# Antibody substitutions against an acyl-CoA thioesterase

The surface this antibody covers is a stretch of β-strands, an adjoining loop and the edge of a helix, with methionines and phenylalanines lying among lysines and aspartates. It belongs to an acyl-CoA thioesterase from an unclassified Sediminibacterium, and the sequence may represent just one domain.

Target sequence: MNRIKINLPEHFSFSTHLQIRVTDLNYGGHVGNDTVLSLLQEARQQFLQSRGYAELQVESYGLIMADAMVEYKKEMNHLDQIKIEIVATDFDKMGFDLYYKVTIQKNGEEILAVRAKTGMMLFDYQIGKKVSMTDKIIAVLH

Starting antibody Fv: VH: EVQLEQSGAELMKPGASVKISCKATGYIFTNLFIEWIKQRPGHSLEWIGEIAIQLDDTYYNEKVKGKVTFTADASSNTAYMQLSSLTSEDSAVYYCARLFSSSNYWGQGTTLTVSS VL: DIELTQSPATLSVTPGDSVSLSCRASQSISKRLHWYQQKSHESPRLLIKYANRLQSGIPSRFSGSGSGTDFTLSINSVETEDFGVYFCQQSVGDPLTFGGGTKLDIK

Here is the predicted structure of the unmutated complex.
Amino acid sequence: MNRIKINLPEHFSFSTHLQIRVTDLNYGGHVGNDTVLSLLQEARQQFLQSRGYAELQVESYGLIMADAMVEYKKEMNHLDQIKIEIVATDFDKMGFDLYYKVTIQKNGEEILAVRAKTGMMLFDYQIGKKVSMTDKIIAVLH
Amino acid sequence: EVQLEQSGAELMKPGASVKISCKATGYIFTNLFIEWIKQRPGHSLEWIGEIAIQLDDTYYNEKVKGKVTFTADASSNTAYMQLSSLTSEDSAVYYCARLFSSSNYWGQGTTLTVSS
Amino acid sequence: DIELTQSPATLSVTPGDSVSLSCRASQSISKRLHWYQQKSHESPRLLIKYANRLQSGIPSRFSGSGSGTDFTLSINSVETEDFGVYFCQQSVGDPLTFGGGTKLDIK
């Protein structure tokens, strides 16, 4: 089993707030690892929307996930209020990384729950192939 | 940690074919792209192409047309590169690599020697 | 294809010297130029990404600069562990291309 450590950027350019629902819980009564990725997906969609994009609509292209790294720090429970902060960085010809910082807002505190990174790639669904990033897309996502 | 483990050194005769493997471990990947890179002794690095293991999607450098075939086994997260009709110009170290955004991981290299 | 031309081909230095290695692209690549170190019988190691972003675990004596077509890797106070071959690489488009390399020898 690999131990993952993610170094987050200092600056995040987007944030959103979500509440943990009963349907987010696993058999053990807390947010399971699969559900964490679904929460990140929701936040990613909101981030893209804030930039005038969607996962399937980045100019004439879409995005696919090339990889994901998730560092679990604290269990999240039903009715937890969480904040998810996102920044896009490390752009190259194939894509970019999204970094995520998930904190629980509880009793006046912010408690680190998850650090994550997803590699995102531009993809032309019409031809089923990756495409190169453009300066316009980089500028909008930055 | 992400690790790329390549198959061992190969000694081949001209005209033969060889298949080099690259196994990825460390993370669960949904769309793992593996780059293949050639380095002849005393020469720079030459990009051969790439394969998306889960999509079985391939792209080749035009310079290797007809020489190289990429395949993959998604169940084992393993990429393969087959070289055909070997000549002495194919003697090199071959690397697989993950070169995506901030990800920069290289296999240990596979030395191929083609001699009569 | 985007050609990357590195100079000098070989650079002989005494430990403690400061050096600069050049990489020139055949067309503008903005800052999408990356630097690698390769020691004998080893895989390349990424030093600098995006012209000037030093990678985690790389000594601070390494730095990069440039944009467009002209790029420089600088090593302040070379140490014996720094000798090897240095390559630049562009990530603007396919095919990915590497420079011819600069060999850093201790002399």

Every structure and binding effect described here is computed, not measured. Antibody residues are labelled heavy or light and numbered sequentially along each chain, without an antibody numbering scheme. Each variant is compared with the parent sequence, the best design up to that point.

## Heavy E50Y and light L96Q

One would expect the variant with heavy E50Y and light L96Q to bind the target more weakly than the parent sequence. It trades an acid for an aromatic ring in CDR-H2 and makes a CDR-L3 position polar. Neither design has a reliably modelled binding position, so contacts cannot explain the difference.

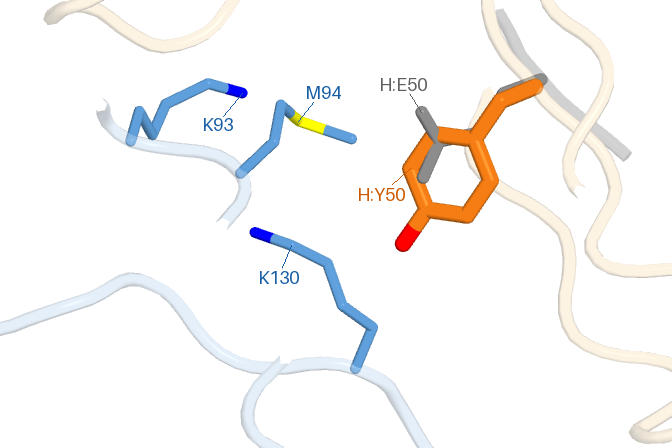
Heavy E50Y is shown with target K93, M94 and K130, with the old side chain gray, the new one orange and target residues blue. In every panel, a dashed line is a polar contact in that particular model; the text follows the consensus of the predictions, so the two can differ.

## Heavy G26T and heavy S102D

The change is heavy G26T with heavy S102D, and the predicted hold on the target is looser. CDR-H1 loses a flexible glycine and CDR-H3 gains a negative charge. Placement remains uncertain for both designs, leaving the cause open.

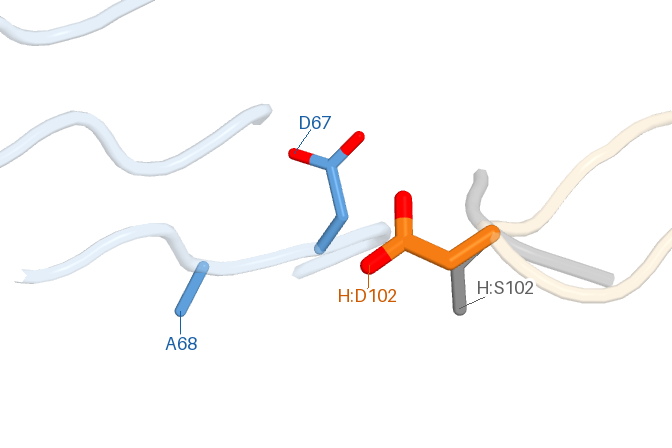
Heavy S102D is shown with target D67 and A68, the old binder superimposed on the new pose.

## Heavy A52I

Put simply, heavy A52I is predicted to make the antibody stick far more tightly. The alanine design has no dependable placement, whereas this variant settles with its CDR-H2 isoleucine against target M121. The larger hydrocarbon side chain plausibly supplies an anchor by reaching the nonpolar methionine. This variant becomes the parent sequence.

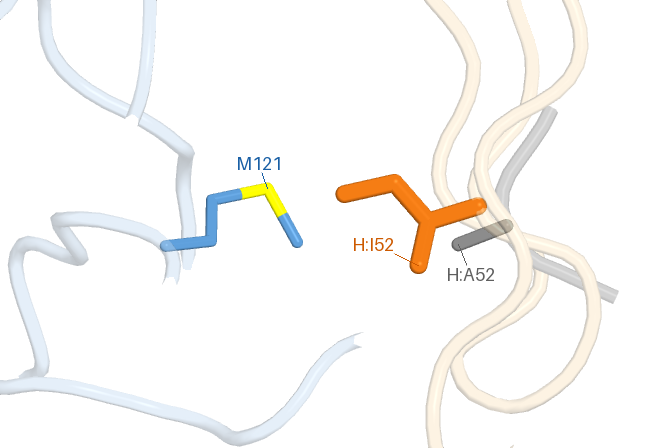
Heavy A52I is shown with target M121.

## Light S91L and light G93S

With light S91L and light G93S, one would expect tighter binding than the parent sequence offers. In CDR-L3, light L91 gives up the serine's hydrogen bond to target D92 but keeps the backbone hydrogen bond with target K93. Light G93 grazes target K93 and S132, and its replacement grazes only K93. These contacts do not explain the gain, and neither substitution is tested alone. Both are carried forward.

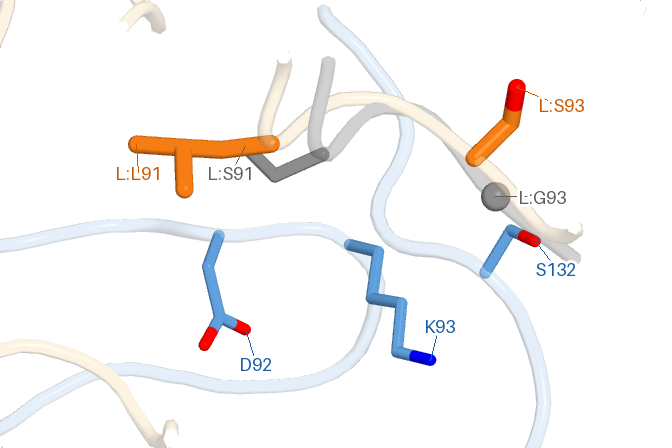
Light S91L and G93S are shown with target D92, K93 and S132.

## Heavy R98K and heavy S102I

Heavy R98K with heavy S102I leaves the predicted hold far looser. In the parent's CDR-H3, heavy R98 forms a salt bridge with target D67, while heavy S102 rests against target D90 and hydrogen-bonds to D97 and K117. The variant cannot be placed reliably. Lysine keeps the charge but alters its geometry, and isoleucine lacks a hydroxyl, so either could be responsible.

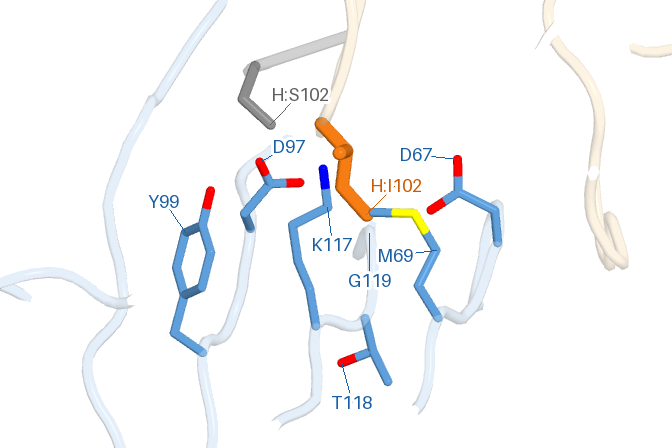
Heavy S102I is shown with target residues including D67, D97 and K117, the variant superimposed on the earlier pose.

## Heavy F33D and light L91S

Put simply, heavy F33D with light L91S should make the antibody stick far less tightly, by prediction. The parent's heavy F33, in CDR-H1, lies against target M94, and light L91 bonds through its backbone to target K93. The variant has no trustworthy pose. An earlier parent accommodates light S91, so suspicion falls on putting a charge beside methionine, though that is not isolated.

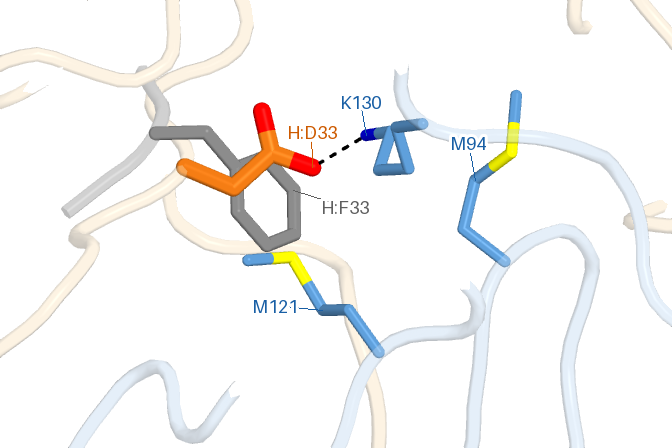
Heavy F33D is shown with target M94, M121 and K130.

## Heavy F100Y

One would expect the heavy F100Y variant to bind far more weakly than the parent sequence. The CDR-H3 phenylalanine nestles among target A66, M94, G95, G119, M120 and M121. Tyrosine meets only D92 and M94, and neighbouring heavy S101 loses its packing against target D90 and F96 and its hydrogen bond to the F96 backbone. This nonpolar pocket seems too snug for an added hydroxyl.

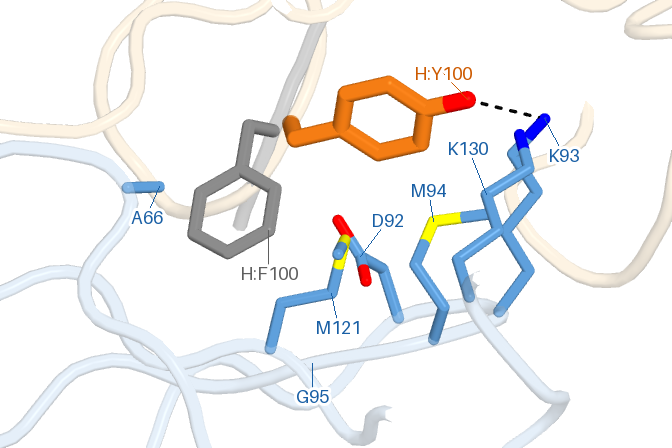
Heavy F100Y is shown with target residues including A66, D92, M94 and M121.

## Heavy E50D and heavy S102Y

For heavy E50D with heavy S102Y, the computed effect is a far looser hold. The parent's heavy E50 forms salt bridges with target K93 and K130, and heavy S102 hydrogen-bonds to target D97 and K117. No convincing pose emerges for the variant. The shorter acid may miss the lysines, or tyrosine may crowd the serine's polar site.

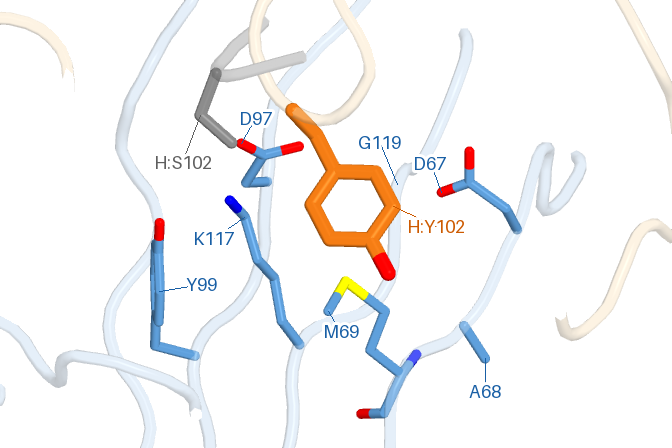
Heavy S102Y is shown with target residues including D97, Y99 and K117.

## Heavy F100G

Heavy F100G is predicted to make the antibody stick far less tightly. Where the ring fills the pocket around target M94 and M121, glycine merely brushes D92 and M94. Removing the side chain presumably leaves that hydrophobic space empty.

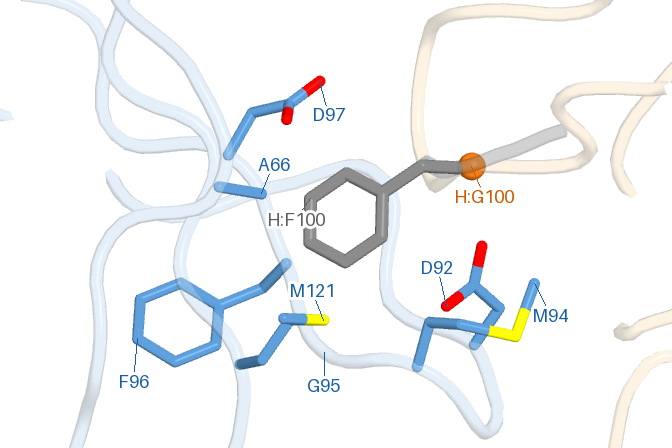
Heavy F100G is shown with target residues including D92, M94, G95 and M121.

## Heavy L32V and heavy E50G

One would expect heavy L32V with heavy E50G to bind more tightly than the parent sequence. Heavy position 32, in CDR-H1, skims target A66 before and after. Glycine abandons the salt bridges to target K93 and K130 and makes no lasting contact, while heavy T58 gains a backbone hydrogen bond to target K129. The extra room may let CDR-H2 settle differently, but neither substitution can take sole credit. Both enter the parent sequence.

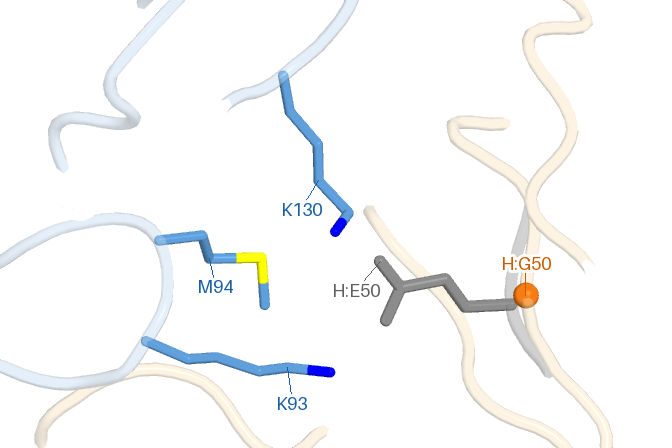
Heavy E50G is shown with target K93, M94 and K130.

## Heavy L55F

The change is heavy L55F, and the predicted hold is looser. The CDR-H2 leucine sits against target F123, and phenylalanine reaches I64 as well. Some packing appears elsewhere, but heavy N31 loses its backbone hydrogen bond with target A66, light R32 its salt bridge with target D135, and light L91 its contact with target D92. The bulkier ring may shift the whole antibody.

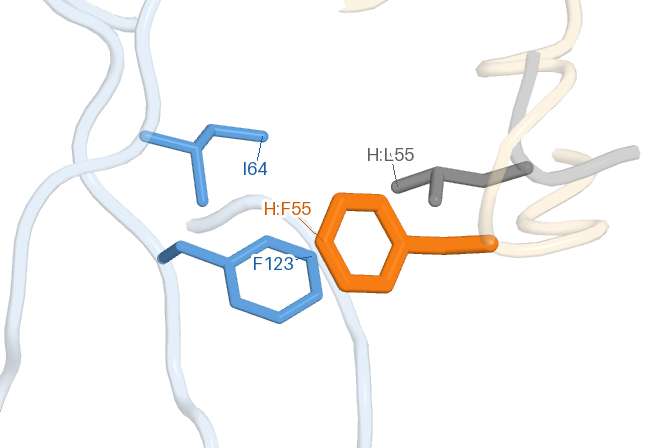
Heavy L55F is shown with target I64 and F123.

## Heavy F100L

Put simply, heavy F100L is expected to make the antibody stick far less tightly. Leucine retains target M94 and M121 but misses the rest of the pocket. Heavy F33 picks up target M121, yet heavy T30 and N31 lose hydrogen bonds to target A66, and heavy E35 loses its salt bridge with target K93. Hydrophobicity apparently needs the ring's size and flat shape too.

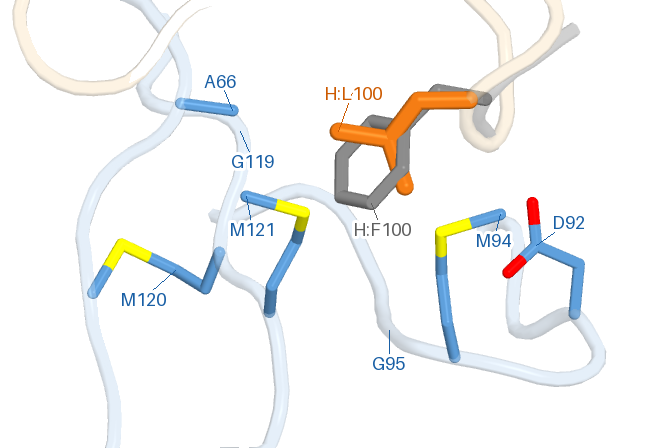
Heavy F100L is shown with target residues including A66, M94, G119 and M121.

## Heavy Y27N

One would expect the heavy Y27N variant to bind far more weakly than the parent sequence. The CDR-H1 tyrosine leans on target D67, whereas asparagine has no persistent partner. Heavy T30 and F33 gain packing, but heavy N31 loses its contacts with target I64 and A66, and the bridge from heavy E35 to target K93 breaks. The ring may help hold this loop in shape.

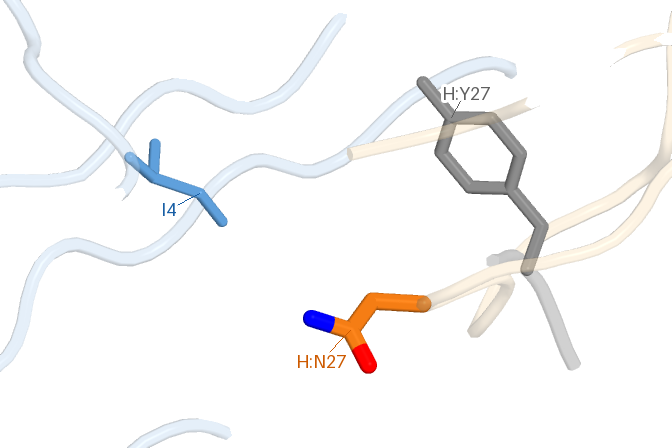
Heavy Y27N is shown with target I4, the old binder superimposed on the new pose.

## Heavy L99I

After heavy L99I, the modelled hold is about the same. Both CDR-H3 side chains only graze target D92 and M94, which may explain the tolerance. Heavy D57 gains packing against target K129, while heavy Y27 loses its contact with target D67, suggesting that this contact alone is not essential. The parent sequence is retained.

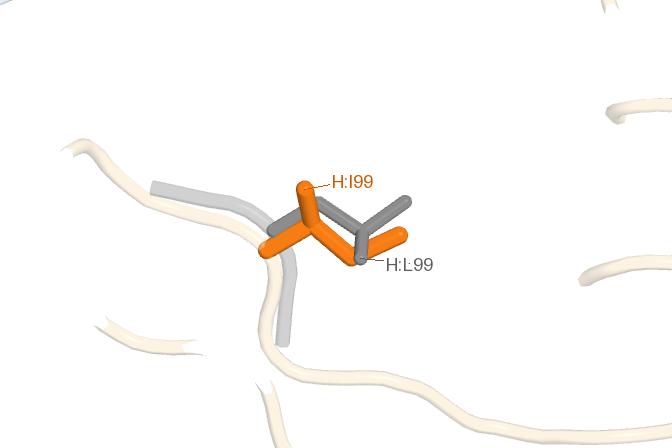
Heavy L99I is shown, with no target residue near enough to draw.

## Heavy Y27F and heavy F100D

Together, heavy Y27F and heavy F100D are predicted to make the antibody stick far less tightly. The parent's contacts with target D67 and the methionine-lined pocket give way to an uncertain placement. Heavy F27 keeps a ring, so a charge at the pocket position is the likelier cause, although the pair is not separated.

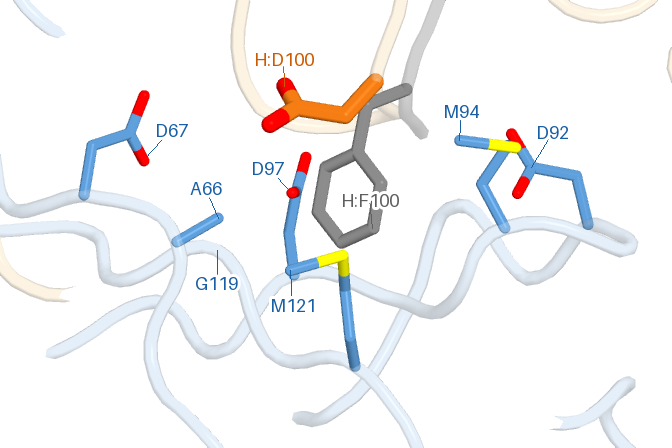
Heavy F100D is shown with target residues including A66, M94, D97 and M121.

## Light D94K

One would expect the light D94K variant to bind far more weakly than the parent sequence. The CDR-L3 aspartate lies against target K93 and forms salt bridges with both K93 and K130. With lysine there, the antibody finds no dependable position, probably because attraction turns into repulsion.

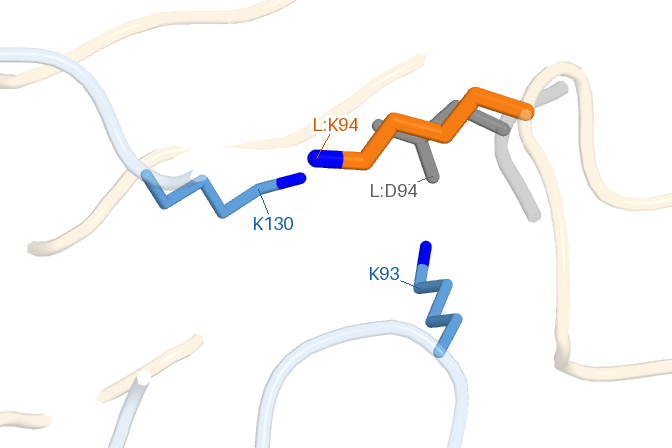
Light D94K is shown with target K93 and K130, the variant superimposed on the earlier pose.

## The overall best design

The best design carries heavy L32V, E50G and A52I with light S91L and G93S. It has a confidently modelled interface and is predicted to bind far more tightly than the starting antibody.

Final sequence: VH: EVQLEQSGAELMKPGASVKISCKATGYIFTNVFIEWIKQRPGHSLEWIGGIIIQLDDTYYNEKVKGKVTFTADASSNTAYMQLSSLTSEDSAVYYCARLFSSSNYWGQGTTLTVSS VL: DIELTQSPATLSVTPGDSVSLSCRASQSISKRLHWYQQKSHESPRLLIKYANRLQSGIPSRFSGSGSGTDFTLSINSVETEDFGVYFCQQLVSDPLTFGGGTKLDIK

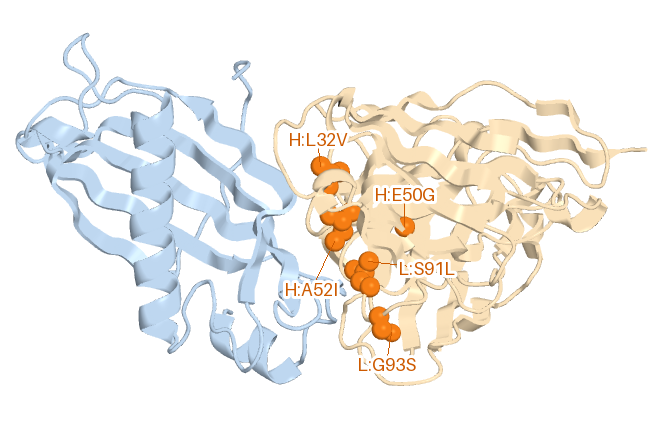
The whole final complex is shown with the target pale blue, the binder pale orange and side chains that differ from the start as orange spheres.

## What this target wants from a binder

The predictions favor a closely fitted hydrophobic centre: phenylalanine at heavy 100 in the pocket lined by target M94 and M121, isoleucine at heavy 52 against M121, and leucine at heavy 55 against target F123. Heavy F33 also covers M94, and heavy Y27 seems to support the loop in which heavy T30 and N31 bond to the target backbone.

Around this centre, the models favor complementary charges. Light D94 pairs with target K93 and K130, heavy E35 with K93, and heavy D57 with K129. Heavy R98, light R53 and light R32 meet target D67, D90 and D135, respectively. Small hydroxyl side chains at heavy 101 and 102 supply hydrogen bonds along target D90 to D97, although heavy 102 is only varied alongside other substitutions.

The predictions argue against replacing heavy F100, enlarging heavy L55, removing the ring at heavy 27, or putting a positive charge at light 94. They do not require every salt bridge, since the best design does without those of heavy E50.